# Substitutions in a nanobody against a Bacteroidales DUF4286 protein

The nanobody covers a surface where helices lie alongside β-strands on a DUF4286 domain-containing protein from Bacteroidales. The strands offer hydrophobic side chains and exposed backbone, while the helices carry a mix of nonpolar, polar and charged groups. All structures and outcomes here are computer predictions, not measurements.

Target sequence: MLVFNTTFQTDVNEARNFVIWAHEVYIPRALKCEGIKNARLNRILSHKDEKTECFSLQFDVESMANLHKFHISEGKSLSNDLEKIFNEKVVGFSTIMEVIEEC

Starting nanobody: QVQLVETGGGLVQAGGSLRLSCAASGSTSNILYMGWFRQAPGKEREFVATILIGGGRTYYADSVKGRFTISRDNGKNMVYLQMHSLKPEDTAIYYCAAIVPDATRPYRFEEYWGQGTQVTVSS

Numbering runs sequentially along each chain and follows no antibody scheme. Each trial alters the nanobody and is compared with the parent, the best design up to that point.

## Trial 1: phenylalanine 109 to isoleucine

Changing phenylalanine 109 to isoleucine in CDR3 leaves the modelled interface about level. The ring lies against the target's Phe4, His71 and Ser94, whereas isoleucine reaches only His71. The extra reach of the ring appears to add little, and the parent stays.

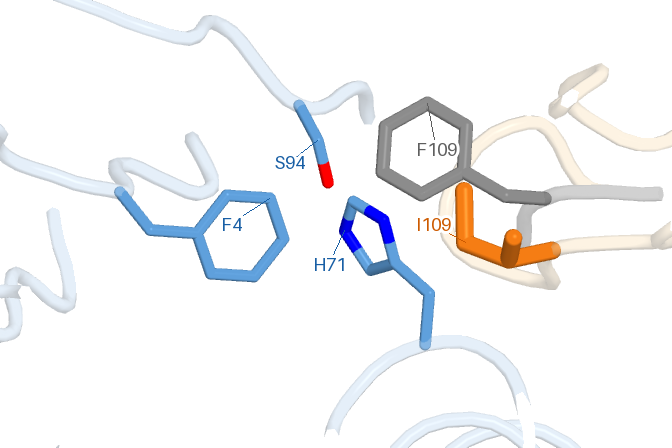
Phenylalanine 109 to isoleucine beside target Phe4, His71 and Ser94, with the old side chain gray, the new one orange and target residues blue. These views use one predicted model apiece and draw its polar contacts as dashes; the text counts only contacts that most of the models share.

## Trial 2: leucine 32 to isoleucine, tyrosine 33 to tryptophan

Together, leucine 32 to isoleucine and tyrosine 33 to tryptophan are predicted to weaken binding. Both original CDR1 residues touch the target's Ile96, and Tyr33 also meets Met64. The variant cannot be placed reliably and is dropped. Either the shifted branch or the larger ring could fit poorly.

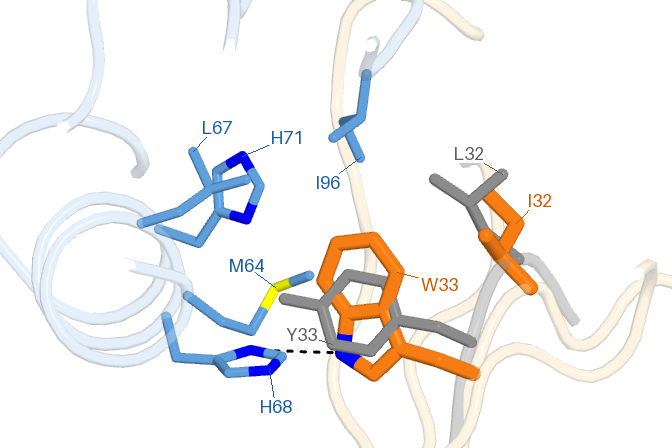
Leucine 32 to isoleucine and tyrosine 33 to tryptophan, with target Met64, His68, His71 and Ile96.

## Trial 3: arginine 105 to alanine, arginine 108 to histidine

With arginine 105 to alanine and arginine 108 to histidine, the modelled interface deteriorates. In the parent's CDR3, Arg105 rests on the target's Glu83 and hydrogen-bonds to Asn87, while Arg108 rests on Ser79 and hydrogen-bonds to Asn80. The variant's position is uncertain, but losing long, positive side chains near a glutamate is a plausible cost. Both arginines stay.

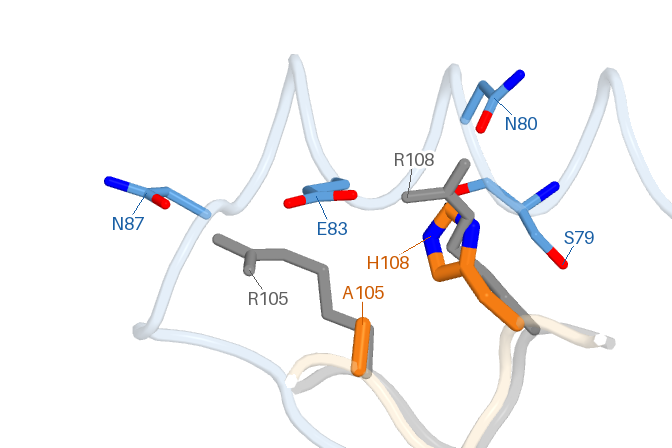
Arginine 105 to alanine and arginine 108 to histidine, with target Ser79, Asn80, Glu83 and Asn87.

## Trial 4: arginine 105 to proline

Arginine 105 to proline brings a large predicted loss and is discarded. Proline cannot reproduce arginine's reach to the target's Glu83 and Asn87, and it restricts the loop backbone just ahead of the nanobody's Pro106. With no dependable structure for the complex, either effect could be responsible.

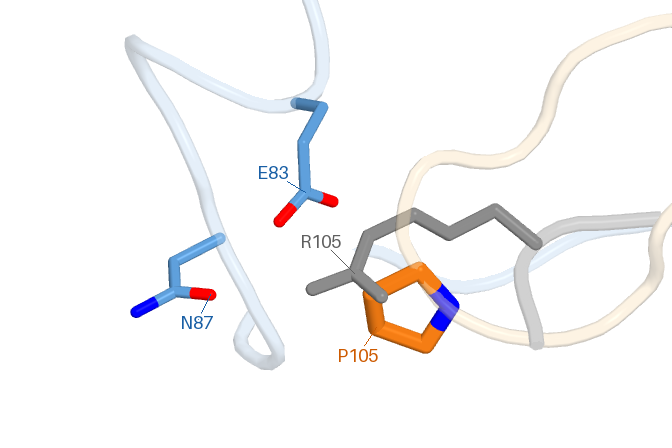
Arginine 105 to proline, laid onto the parent's pose, with target Glu83 and Asn87.

## Trial 5: leucine 52 to glutamate, tyrosine 107 to arginine

The modelled interface deteriorates sharply with leucine 52 to glutamate and tyrosine 107 to arginine. In the parent, Leu52 of CDR2 touches the target's Met64. Tyr107 of CDR3 sits against target Phe8, Leu82, Val91 and Gly92, and its backbone hydrogen-bonds to that of Gly92. Both substitutions bring charge to nonpolar surfaces, which may explain why no clear binding arrangement emerges. Neither is kept.

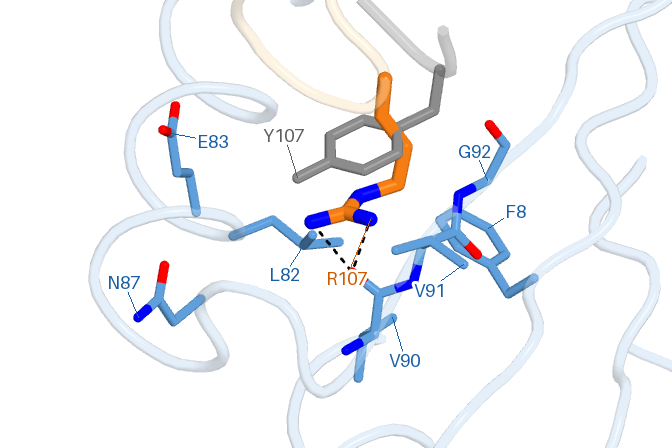
Tyrosine 107 to arginine, with target Phe8, Leu82, Val91 and Gly92.

## Trial 6: arginine 57 to lysine, tyrosine 107 to lysine

Pairing arginine 57 to lysine with tyrosine 107 to lysine is predicted to weaken binding greatly. Arg57 in CDR2 forms a salt bridge with the target's Glu98, which lysine could in principle preserve. Exchanging the ring at 107 for a charge is the more drastic change and the likelier cause, though the variant has no trustworthy pose to check. The parent stands.

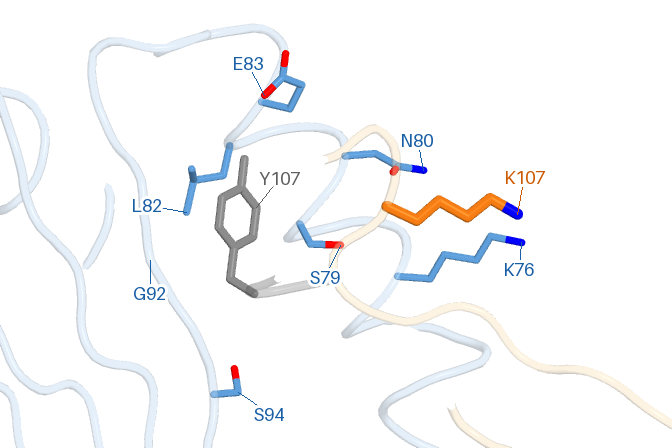
Tyrosine 107 to lysine, laid onto the parent's pose, with target Ser79, Leu82, Glu83 and Gly92.

## Trial 7: tyrosine 59 to isoleucine

Tyrosine 59 to isoleucine, in CDR2, produces a large predicted loss and is rejected. The tyrosine lies on the target's Leu2 and Met64, and the variant's contacts cannot be established. Isoleucine is hydrophobic like those partners, so its bulky branch next to the backbone may be what fits badly.

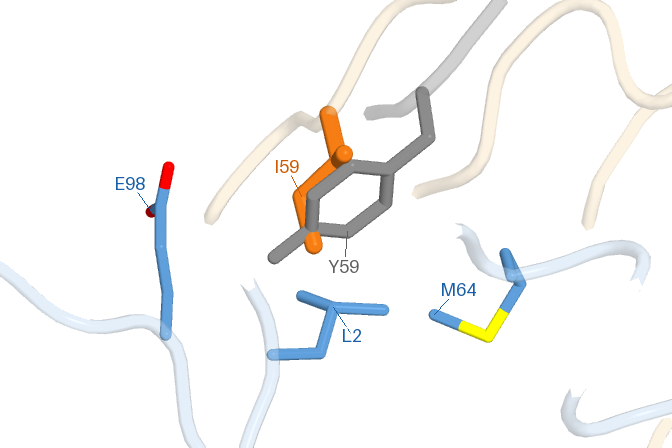
Tyrosine 59 to isoleucine, with target Leu2, Met64 and Glu98.

## Trial 8: tyrosine 107 to histidine, arginine 108 to threonine

Under tyrosine 107 to histidine and arginine 108 to threonine, the modelled interface deteriorates severely, and no settled pose is found. Histidine offers a smaller, more polar ring to the target's Phe8, Leu82 and Val91, and threonine is probably too short to inherit the hydrogen bond to Asn80. The effects cannot be separated, and both are dropped.

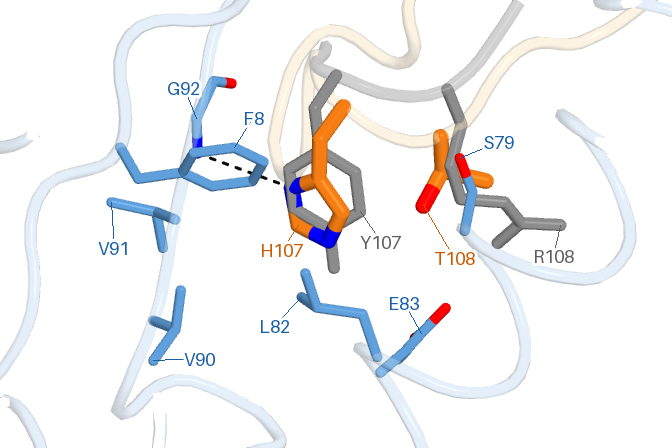
Tyrosine 107 to histidine and arginine 108 to threonine, with target Phe8, Ser79, Leu82 and Val91.

## Trial 9: proline 106 to valine

Proline 106 to valine is predicted to weaken binding, so proline stays. This CDR3 residue touches the target's Phe93, a partner that should also suit valine. The variant is not placed with confidence, and the contacts leave the loss unexplained.

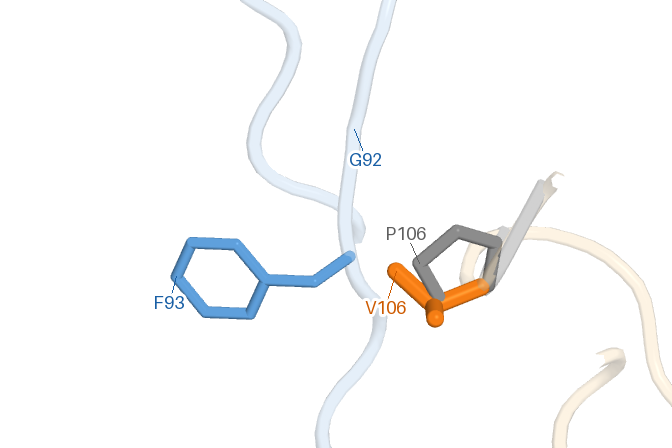
Proline 106 to valine, with target Gly92 and Phe93.

## Trial 10: leucine 32 to phenylalanine, arginine 108 to serine

With leucine 32 to phenylalanine and arginine 108 to serine, the modelled interface improves. Phe32 keeps the contact with the target's Ile96 and extends to Thr95. Ser108 only grazes target Ser79 and gives up the bond to Asn80. New hydrogen bonds join the nanobody's Tyr33 to target His68, and its Tyr107 backbone to target Ser79. Broader strand coverage or a resettled CDR3 could explain the gain, and the pair becomes the parent.

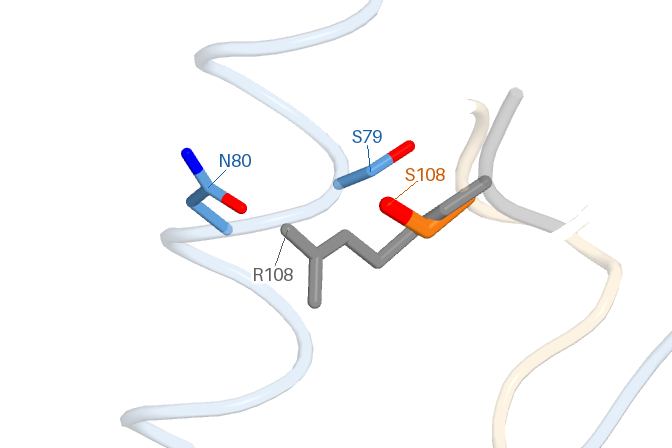
Arginine 108 to serine, with target Ser79 and Asn80.

## Trial 11: isoleucine 99 to histidine

Isoleucine 99 to histidine gives a predicted loss and is not carried forward. Ile99, at the start of CDR3, presses against the target's His68. A polar ring may serve less well there than an aliphatic surface, although the variant's placement is too uncertain to confirm this.

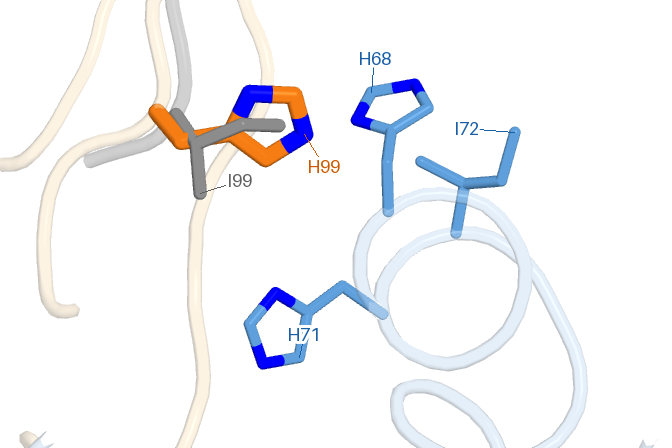
Isoleucine 99 to histidine, with target His68, His71 and Ile72.

## Trial 12: tyrosine 59 to phenylalanine, threonine 104 to valine

Tyrosine 59 to phenylalanine and threonine 104 to valine are together predicted to strengthen binding, and both enter the parent. Phe59 covers the target's Leu2 and Met64 as tyrosine does, so the hydroxyl seems dispensable. Position 104 in CDR3 makes no lasting target contact in either form, and the nanobody's Arg105 loses a salt bridge to target Glu83. These contacts do not account for the gain.

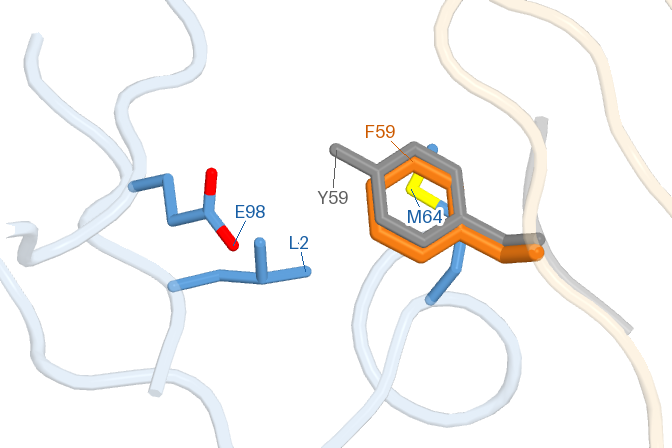
Tyrosine 59 to phenylalanine, with target Leu2, Met64 and Glu98.

## Trial 13: proline 106 to glutamate

Proline 106 to glutamate makes no appreciable difference to predicted binding. Both residues merely brush the target's Gly92, Phe93 and Ser94, while the nanobody's Arg105 regains its salt bridge with target Glu83. Proline remains, but its rigidity seems unnecessary in this parent, and the earlier loss with valine may reflect branching or the different background.

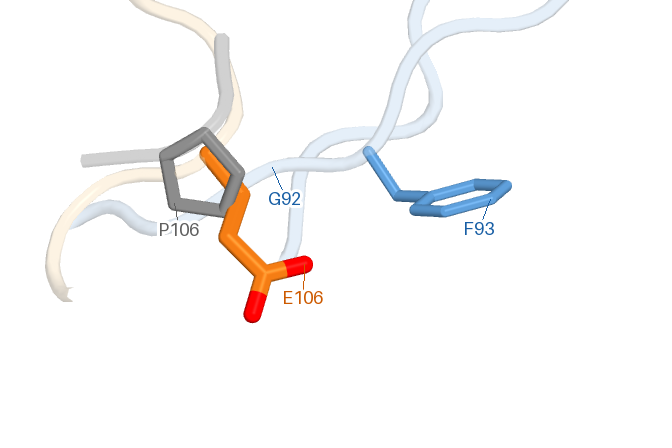
Proline 106 to glutamate, with target Gly92 and Phe93.

## Trial 14: tyrosine 107 to tryptophan, glutamate 110 to valine

A large predicted loss follows tyrosine 107 to tryptophan with glutamate 110 to valine. Tryptophan still meets the target's Phe8, Leu82, Val91 and Gly92, but loses the contact with Ser79 and the backbone hydrogen bonds to Ser79 and Gly92. The larger ring may push the loop out of register. Valine also forfeits Glu110's salt bridge with target Lys76, so either substitution could be costly. Neither is adopted.

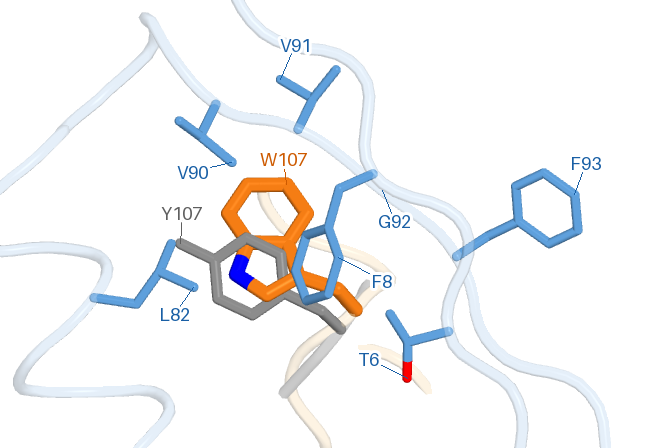
Tyrosine 107 to tryptophan, with target Phe8, Leu82, Val91 and Gly92.

## Trial 15: phenylalanine 59 to serine, serine 108 to arginine

The modelled interface holds steady with phenylalanine 59 to serine and serine 108 to arginine, so the parent is unchanged. Ser59 leaves the target's Leu2, keeps Met64 and hydrogen-bonds to the Ala65 backbone. Arg108 hydrogen-bonds to target Asn80 and forms a salt bridge with Glu83. Elsewhere, the nanobody's framework gains contacts with target Lys69 and Ile72, while its Phe32 leaves target Thr95. Gains and losses may cancel, but a ring at 59 is not indispensable in this combination.

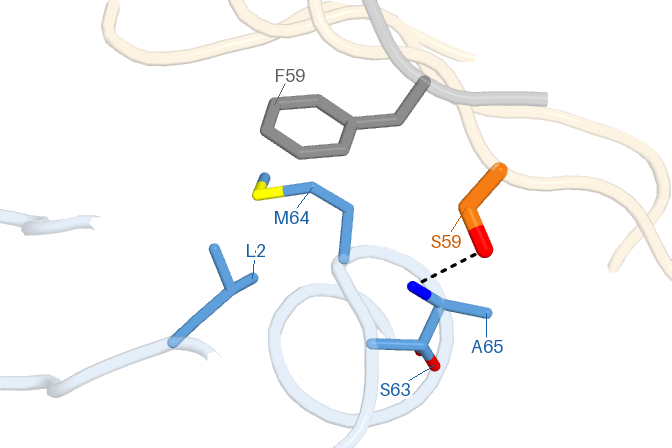
Phenylalanine 59 to serine, with target Leu2, Met64 and Ala65.

## Trial 16: serine 108 to lysine

Serine 108 to lysine yields a large predicted gain and becomes the parent. Where serine only skims the target's Ser79, lysine lies along Ser79, Asn80 and Glu83, hydrogen-bonding to Asn80 and forming a salt bridge with Glu83. The nanobody's Arg105 also pairs with Glu83 and adds contacts with target Glu88 and the Asn87 backbone, although Tyr107 loses its backbone bond to target Ser79.

Length and positive charge appear to suit this acidic stretch. Arginine makes similar contacts in trial 15 without a net gain, so either its accompanying Ser59 masks a benefit or lysine fits better.

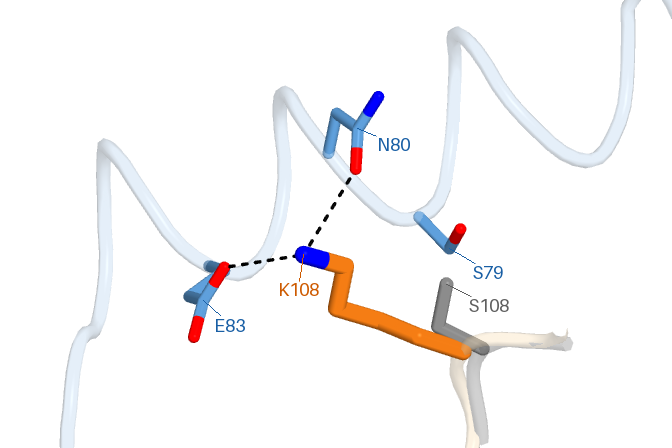
Serine 108 to lysine, with target Ser79, Asn80 and Glu83.

## Trial 17: tyrosine 107 to aspartate, phenylalanine 109 to tyrosine

Tyrosine 107 to aspartate with phenylalanine 109 to tyrosine is predicted to weaken binding and is set aside. Asp107 hydrogen-bonds to the target's Gly92 and Ser79 but abandons Phe8, Leu82 and Val91. Tyr109 keeps target His71 and hydrogen-bonds to Ser94, but leaves Phe4. The nanobody's Arg105 also loses its salt bridge with target Glu83 and its contact with Glu88. The added hydrogen bonds seem not to repay the lost hydrophobic and ionic contacts.

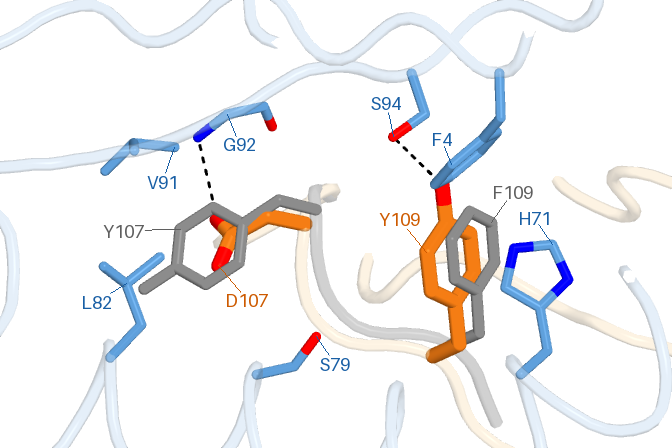
Tyrosine 107 to aspartate and phenylalanine 109 to tyrosine, with target Phe4, His71, Leu82, Val91, Gly92 and Ser94.

## The final design and what the target favors

The best design is the one from trial 16. It carries leucine 32 to phenylalanine, tyrosine 59 to phenylalanine, threonine 104 to valine and arginine 108 to lysine. Its interface is modelled with confidence, and its predicted binding is much stronger than that of the starting nanobody.

Final nanobody: QVQLVETGGGLVQAGGSLRLSCAASGSTSNIFYMGWFRQAPGKEREFVATILIGGGRTFYADSVKGRFTISRDNGKNMVYLQMHSLKPEDTAIYYCAAIVPDAVRPYKFEEYWGQGTQVTVSS

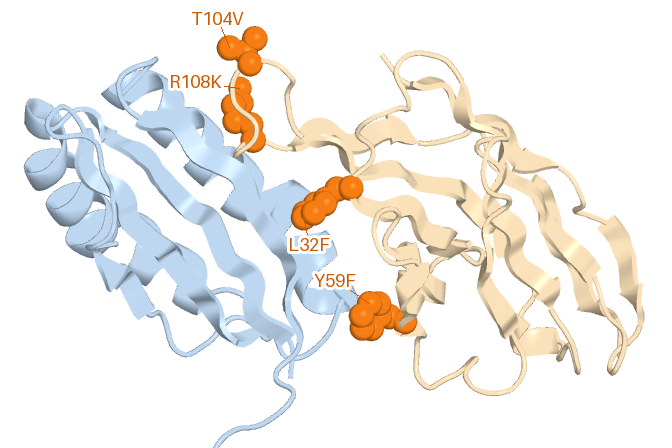
The final complex, with the target pale blue, the nanobody pale orange and side chains that differ from the start as orange spheres.

The predictions favor a CDR3 that combines hydrophobic packing with positive charge. Tyr107 covers the target's Phe8, Leu82 and Val91 while pairing its backbone with Gly92. Every variant replacing it fares worse, though each carries a second substitution. On either side, the nanobody's Arg105 and Lys108 supply long, positive side chains to the target's Asn80, Glu83 and Asn87. Lysine at 108 is the only gain traced to a single substitution.

Elsewhere, the favored design sets Phe32 and Tyr33 against the target's Ile96, Phe59 against Leu2 and Met64, and aliphatic Ile99 against His68. It also keeps Arg57 paired with target Glu98. The nanobody's positions 106 and 109 allow some latitude, accepting glutamate and isoleucine respectively.

The predictions argue against isoleucine at 59, histidine at 99, proline at 105 and valine at 106, each unfavorable on its own. They also discourage, with less certainty about the cause, a charged residue or a differently sized ring in place of Tyr107.